# Fitting an antibody to a PadR domain

This antibody Fv covers a mostly helical surface, with some strand and loop alongside, on a transcription regulator PadR N-terminal domain-containing protein from Bacilli. All structures and mutation effects here come from computational prediction, not measurement.

Target: MIPSQMLKGLLEGAILKIIQQEETYAYEISKKLNSYGFGEISEGTIYPIILRLQSNKYIKGQQKPSPQGPKRKYYTLTNEGVEQLAQFKQNWESLSKALNKLL

Starting design: VH: QVQLQQSGPRLVRPSQTLSLTCAISGDSITGDNKSYSWIRQSPSRGLEWLGRTYLGLFQENYYAVSVKSRITVNPDTSRNQFTLQLNSVTPEDTALYYCARDDVPTRDNPMKVYWGQGTLVTVSS VL: QSALTQPASVSGSPGQSITISCTGTSSDVEELDDVSWYQQHPDKAPKVLLYDDSQRASGVSSRFSGSKSGNTASLTISGLQAEDQADYHCSSILKNGRQVFGGGTKLTVL

This is the structural model for those sequences.
Amino acid sequence: MIPSQMLKGLLEGAILKIIQQEETYAYEISKKLNSYGFGEISEGTIYPIILRLQSNKYIKGQQKPSPQGPKRKYYTLTNEGVEQLAQFKQNWESLSKALNKLL
Amino acid sequence: QVQLQQSGPRLVRPSQTLSLTCAISGDSITGDNKSYSWIRQSPSRGLEWLGRTYLGLFQENYYAVSVKSRITVNPDTSRNQFTLQLNSVTPEDTALYYCARDDVPTRDNPMKVYWGQGTLVTVSS
Amino acid sequence: QSALTQPASVSGSPGQSITISCTGTSSDVEELDDVSWYQQHPDKAPKVLLYDDSQRASGVSSRFSGSKSGNTASLTISGLQAEDQADYHCSSILKNGRQVFGGGTKLTVL
């Protein structure tokens, strides 16, 4: 299990990438994070991060009808979100290169 | 059974800091799928949300624009409580203050909200 | 001044249905989202009735239902009962994570 201190700041970038791959909602984001090995990240942890990403205008949400249940809020990236994700990837490449040299 | 018990002063002088505490019994304040709010009510303003704290993997806070420069919500997991601090109060901060805990709905459990008993705070010389 | 507008009062007779509206009134509330409804009896804390526009909270009767279209949400109480006499507040969680309340509606059951 990845310690929460190591995840802090990284989940934003991971969530942006998941949303870039496919318009999706918080439950599916939780499932995809687990499938990538981030561990069990609950919707309760994801929701406040999503709110911050919306407030920063990196994503936008829209309620959509569901044929099998209640409406769900789906998220997509804005142009600002695409740029933020690109910056996150660059920062991660720099950080991981530095750390891999040391380890 | 989950219960929220409020405590704090009833009278605060202008320019001072208002501090209220919300103690939770019957469950831990830690854990996902819960959030903790402060809401106040006055005849002139009705219900007014002040802030919300999520205590999942990280602490995430959201504050109302009207108070964002003056407000802090502080969880204390060792005492199973959370505290409102509102700096530089004026008589317009006179209100009935509530703390609340929201249980985020799951597939099997609809939303439930637990409220404190309310604390009437007067800001006056 | 509330970001959400509700009628100040509504009334109905036992057995009737009534509807309370909630409309976004500021530029920050262009389209209502995550609308909740609260019932408040005198001298008591509010009680959540509905969340996510139309979902009933734990233990809430099916007589309470909600809907939303664009910038207006509605609470409908069917089969009105004397104990439904209370104040009703709508609330929305905005896209920036902040919450707003309506001014409240006093329901009188005649």
């Amino acid at each position: 299990m990845i310690p929460s201190q190591m995840l802090k700041g990284l989940l934003e970038g991971a969530i942006l990438k998941i949303i870039q791959q496919e318009e999706t909602y918080a439950y599916e984001i939780s499932k995809k994070l687990n499938s990538y090995g981030f561990g069990e990240i609950s919707e309760g942890t994801i929701y406040p991060i999503i709110l911050r990403l919306q407030s920063n205008k990196y994503i936008k949400g829209q309620q959509k009808p569901s044929p099998q249940g209640p409406k769900r809020k789906y998220y997509t990236l804005t142009n600002e979100g695409v740029e933020q994700l690109a910056q996150f990837k660059q920062n991660w490449e720099s950080l991981s290169k530095a750390l891999n040299k040391l380890l | 059974q989950v219960q929220l018990q409020q405590s704090g002063p009833r009278l605060v002088r202008p320019s001072q800091t208002l501090s209220l505490t919300c103690a939770i019994s019957g469950d831990s304040i830690t854990g996902d799928n819960k959030s903790y709010s402060w809401i106040r009510q006055s005849p002139s303003r009705g219900l007014e949300w002040l802030g919300r704290t999520y205590l999942g993997l990280f602490q995430e806070n959201y504050y109302a624009v009207s108070v964002k420069s003056r407000i802090t919500v502080n969880p204390d997991t060792s005492r199973n409580q959370f505290t409102l601090q509102l700096n530089s109060v004026t008589p317009e901060d006179t209100a009935l203050y509530y703390c609340a805990r929201d249980d985020v709905p799951t597939r099997d459990n609809p939303m439930k909200v637990y409220w404190g008993q309310g604390t009437l705070v007067t800001v006056s010389s | 001044q509330s970001a959400l507008t509700q009628p100040a009062s509504v009334s109905g007779s036992p057995g009737q249905s009534i509807t309370i509206s909630c409309t976004g009134t500021s530029s920050d509330v262009e389209e209502l989202d995550d609308v909740s409804w609260y019932q408040q009896h005198p001298d008591k804390a509010p009680k959540v009735l509905l969340y996510d526009d139309s979902q009933r909270a734990s233990g809430v009767s099916s007589r309470f239902s909600g809907s939303k279209s664009g910038n207006t949400a509605s609470l409908t109480i069917s089969g009105l009962q004397a104990e439904d006499q209370a104040d009703y507040h709508c609330s929305s969680i905005l896209k920036n994570g902040r919450q707003v309340f309506g001014g409240g509606t006093k329901l009188t059951v005649l």

HC and LC mark the binder's heavy and light chains, and numbering runs sequentially along each chain. Each trial is compared with the working design, the best variant so far.

## 1. HC R107S

Which binds more strongly, HC R107S or the working design? Neither: they are predicted to be about equal.

This CDR-H3 arginine has no stable target contact, and serine only grazes target R72, so little seems at stake in this pose. Arginine stays.

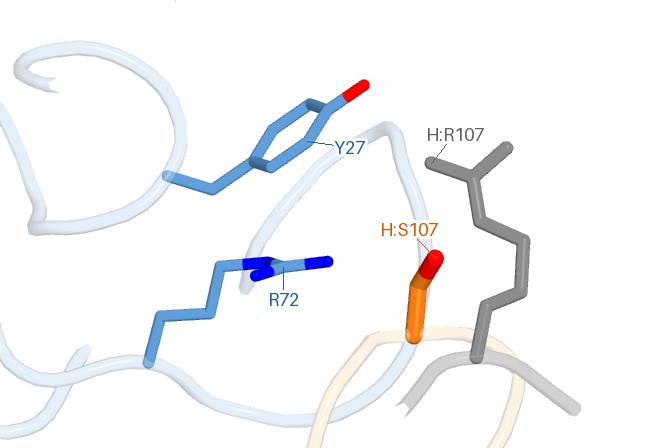
HC R107S near target Y27 and R72, with the old side chain gray, the new orange and target residues blue. Throughout, dashed lines are the polar contacts of just the one model drawn; the text goes by what most predictions agree on, which may be fewer bonds.

## 2. HC Y54L

Does HC Y54L improve binding? No, the prediction is roughly neutral, and tyrosine remains.

Either side chain at this CDR-H2 position rests against target P48, suggesting that an aromatic ring is optional. The pose shifts, giving up hydrogen bonds to target G44 and T45 while HC Y62 gains one to target R52.

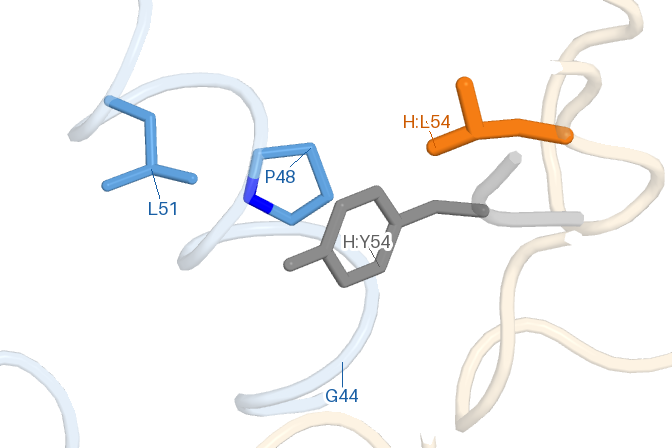
HC Y54L with target G44, P48 and L51.

## 3. HC Y54V

Does HC Y54V make the interface more complementary? No, predicted binding worsens.

The variant cannot be placed reliably, so its contacts are unknown. Shorter, beta-branched valine may fail to reach target P48 as tyrosine and leucine do.

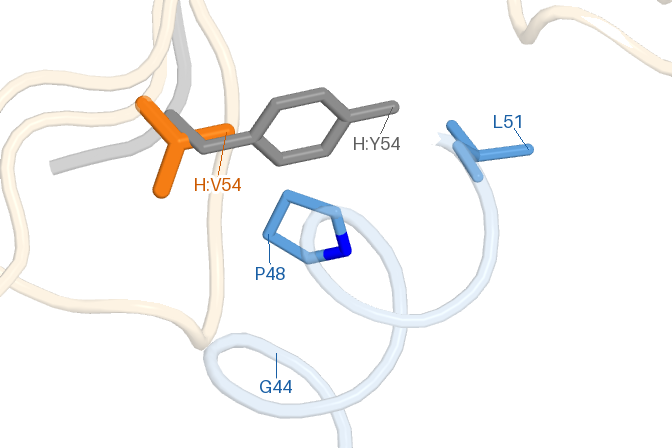
HC Y54V, overlaid on the earlier pose, with target G44, P48 and L51.

## 4. LC D34N

Does LC D34N cost any binding? No, predicted binding improves, and this becomes the working design.

The CDR-L1 aspartate has no consistent partner, whereas asparagine lies against target L51. A neutral amide is probably easier to bury beside leucine than a charge. The binder also moves, bringing HC V104 onto target G44 and Y47 and letting HC Y62 hydrogen-bond to target R52, while HC D32 loses its packing against target S42.

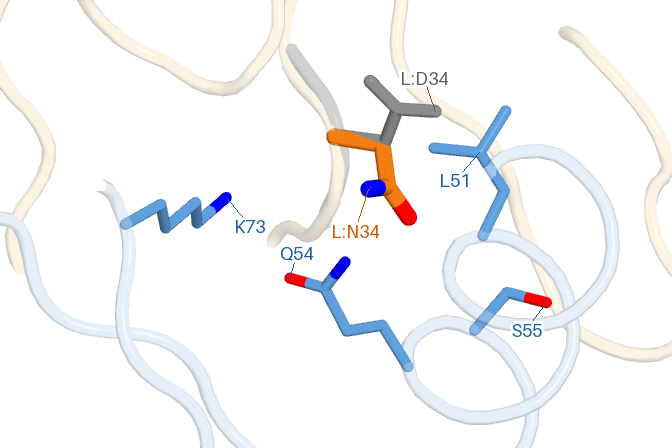
LC D34N with target L51, Q54, S55 and K73.

## 5. HC L57A

How does HC L57A rank against the working design? Their modelled binding is similar, so leucine stays.

In CDR-H2, leucine leans on target S4 and T45. Alanine still touches the latter and hydrogen-bonds to both through its backbone, which may offset the lost bulk.

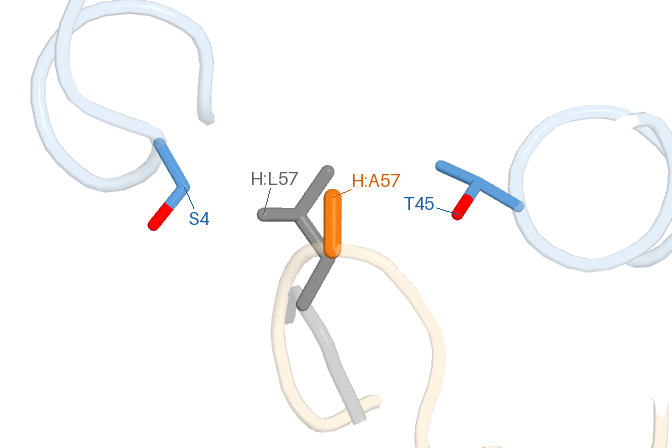
HC L57A with target S4 and T45.

## 6. HC M111V

Does HC M111V strengthen binding? No, it is predicted to weaken it.

This CDR-H3 methionine just brushes target Y47, and valine makes no lasting contact. The pose changes, breaking hydrogen bonds to target E43, R52 and K57. Methionine may matter chiefly as a support for its loop.

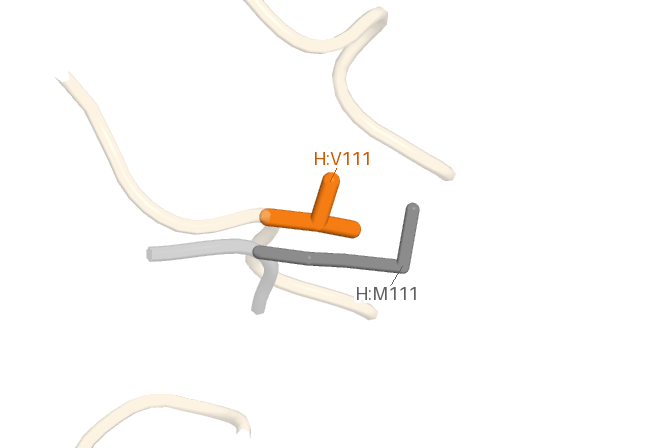
HC M111V, with no target residue near enough to draw.

## 7. LC N34T

Does LC N34T improve the fit? No, computed binding declines, and asparagine is kept.

Threonine trades asparagine's packing against target L51 for a hydrogen bond to target Q54, and the LC N96 backbone loses its bond to target N56. Both side chains are neutral, so shape apparently matters here as well as charge.

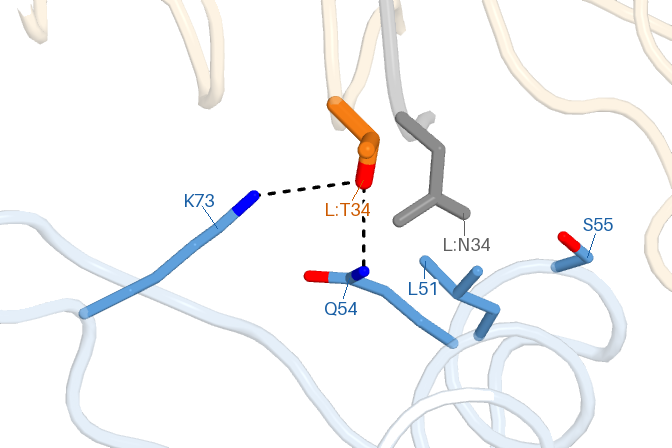
LC N34T with target L51, Q54, S55 and K73.

## 8. HC P105L

Is there a price for HC P105L? Yes, a large loss of predicted binding.

The CDR-H3 proline sits against target Y47, while leucine finds no stable contact. The binder repositions and loses hydrogen bonds to target E43 and R52. Proline likely both stiffens the loop and offers a compact surface to the aromatic ring.

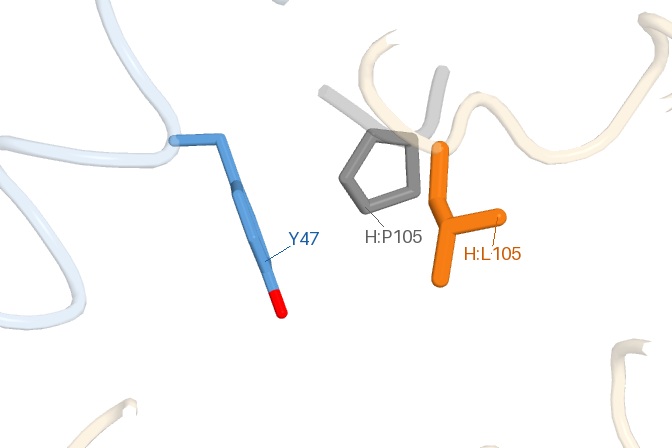
HC P105L with target Y47.

## 9. HC E60Y

Which holds the target more tightly, HC E60Y or the working design? The prediction favors the working design.

Glutamate in CDR-H2 forms a salt bridge with target R52. Tyrosine instead spreads across target P48, I49 and R52, while LC D52 loses its hold on target Y47. The extra packing seems not to repay these losses.

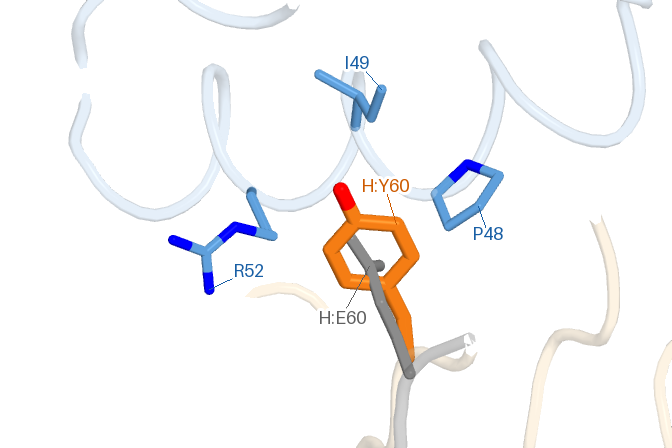
HC E60Y with target P48, I49 and R52.

## 10. LC D52Y

Does LC D52Y help binding? No, predicted binding is far worse.

This CDR-L2 aspartate both hydrogen-bonds to target Y47 and presses against it. Tyrosine may be too bulky, but the variant has no dependable pose in which to check that.

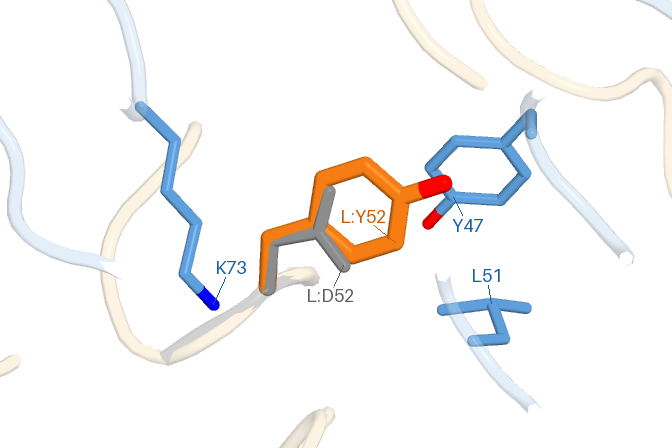
LC D52Y, overlaid on the earlier pose, with target Y47, L51 and K73.

## 11. LC D52L

Does LC D52L suit the target surface better? No, modelled binding falls sharply.

Leucine contacts target K73 instead of target Y47. It is closer to aspartate in size but its side chain cannot hydrogen-bond, which points to a need for polar chemistry.

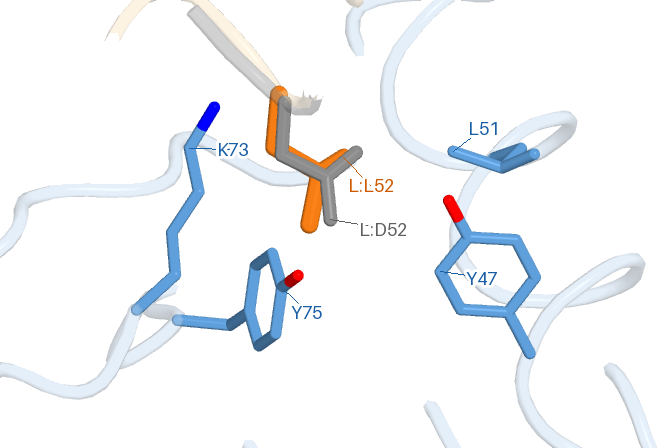
LC D52L with target Y47, L51, K73 and Y75.

## 12. LC D52V

Does LC D52V sacrifice any binding? Yes, the predicted loss is large, so aspartate stays.

Valine only skims target Q63 and K71, and in the altered pose HC V104 and HC P105 also leave target Y47. All three replacements remove the carboxylate, suggesting that its hydrogen bond helps anchor the interface.

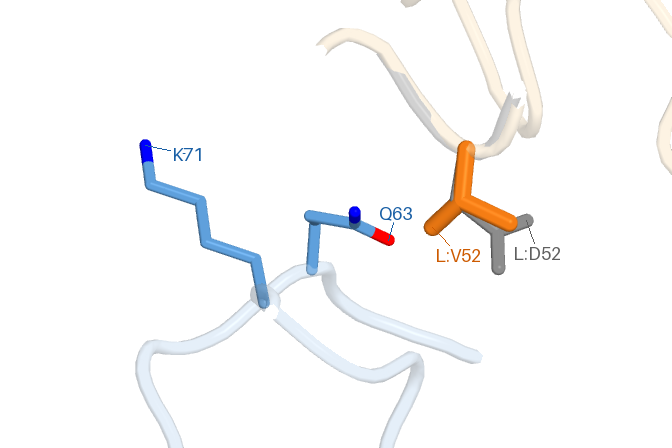
LC D52V with target Q63 and K71.

## 13. LC N96G

Which is the stronger binder, LC N96G or the working design? The variant is predicted to be, and it is carried forward.

Both residues at this CDR-L3 position hydrogen-bond to target N56 through the backbone. Elsewhere, LC N34 gains a hydrogen bond to target K73 and LC L94 loses one to target S55. This exchange does not clearly explain the gain, though glycine may ease the loop's turn.

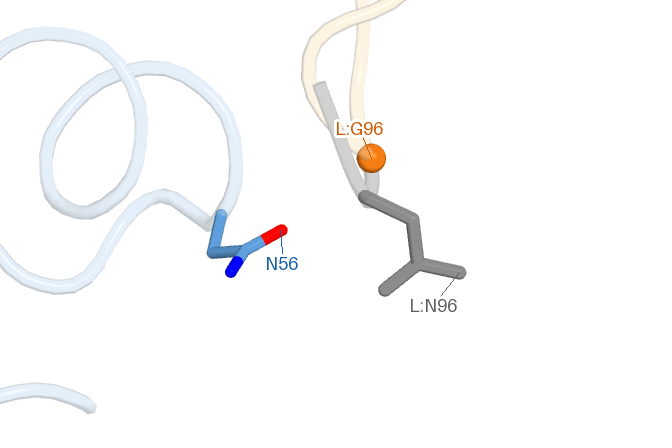
LC N96G with target N56.

## 14. HC V104M

Does HC V104M improve binding? No, it is expected to make binding worse, and valine remains.

This CDR-H3 valine nestles against target G44 and Y47. Methionine keeps both and adds target P48, so contacts alone do not explain the decline. Immobilizing a longer, flexible side chain may cost more than it returns.

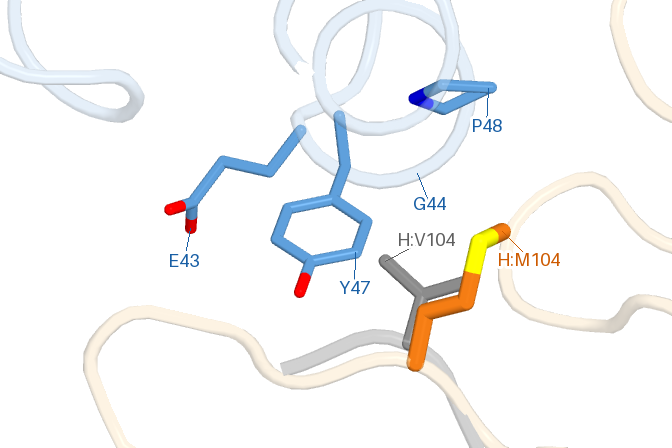
HC V104M with target E43, G44, Y47 and P48.

## 15. LC G97F

Does LC G97F improve complementarity? Yes, predicted binding rises, and the mutation joins the working design.

Phenylalanine preserves the CDR-L3 glycine's backbone hydrogen bond to target S55 and adds packing against target L51 and R52. Its ring plausibly suits both the leucine and the arginine's long side chain.

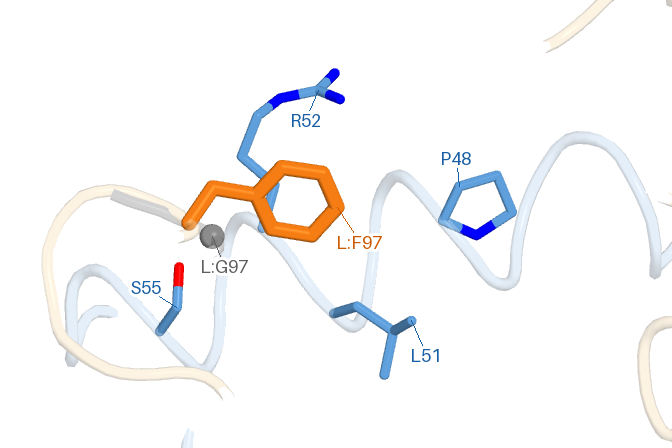
LC G97F with target P48, L51, R52 and S55.

## Which design ranks highest?

The best design carries LC D34N + LC N96G + LC G97F, and its predicted binding is far better than that of the start.

Final design: VH: QVQLQQSGPRLVRPSQTLSLTCAISGDSITGDNKSYSWIRQSPSRGLEWLGRTYLGLFQENYYAVSVKSRITVNPDTSRNQFTLQLNSVTPEDTALYYCARDDVPTRDNPMKVYWGQGTLVTVSS VL: QSALTQPASVSGSPGQSITISCTGTSSDVEELDNVSWYQQHPDKAPKVLLYDDSQRASGVSSRFSGSKSGNTASLTISGLQAEDQADYHCSSILKGFRQVFGGGTKLTVL

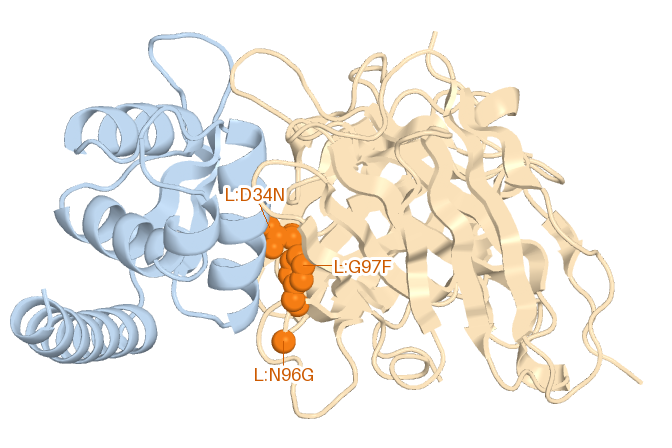
The final complex, with the target pale blue, the binder pale orange and the mutated side chains as orange spheres.

## What does this target want from a binder?

Around target Y47, the predictions favor aspartate at LC 52, proline at HC 105 and compact valine at HC 104, with methionine retained at HC 111. Around target L51 and R52, they favor a neutral amide at LC 34, an aromatic ring at LC 97 and glutamate over tyrosine at HC 60. Glycine is preferred to asparagine at LC 96, where the backbone makes the contact.

HC F58 covers target S4, L7, K8, L11 and T45, though no trial tests it. HC 57 tolerates alanine, and HC 54 accepts leucine but not valine. The predictions argue most strongly against hydrophobic replacements for LC D52 and against leucine in place of HC P105.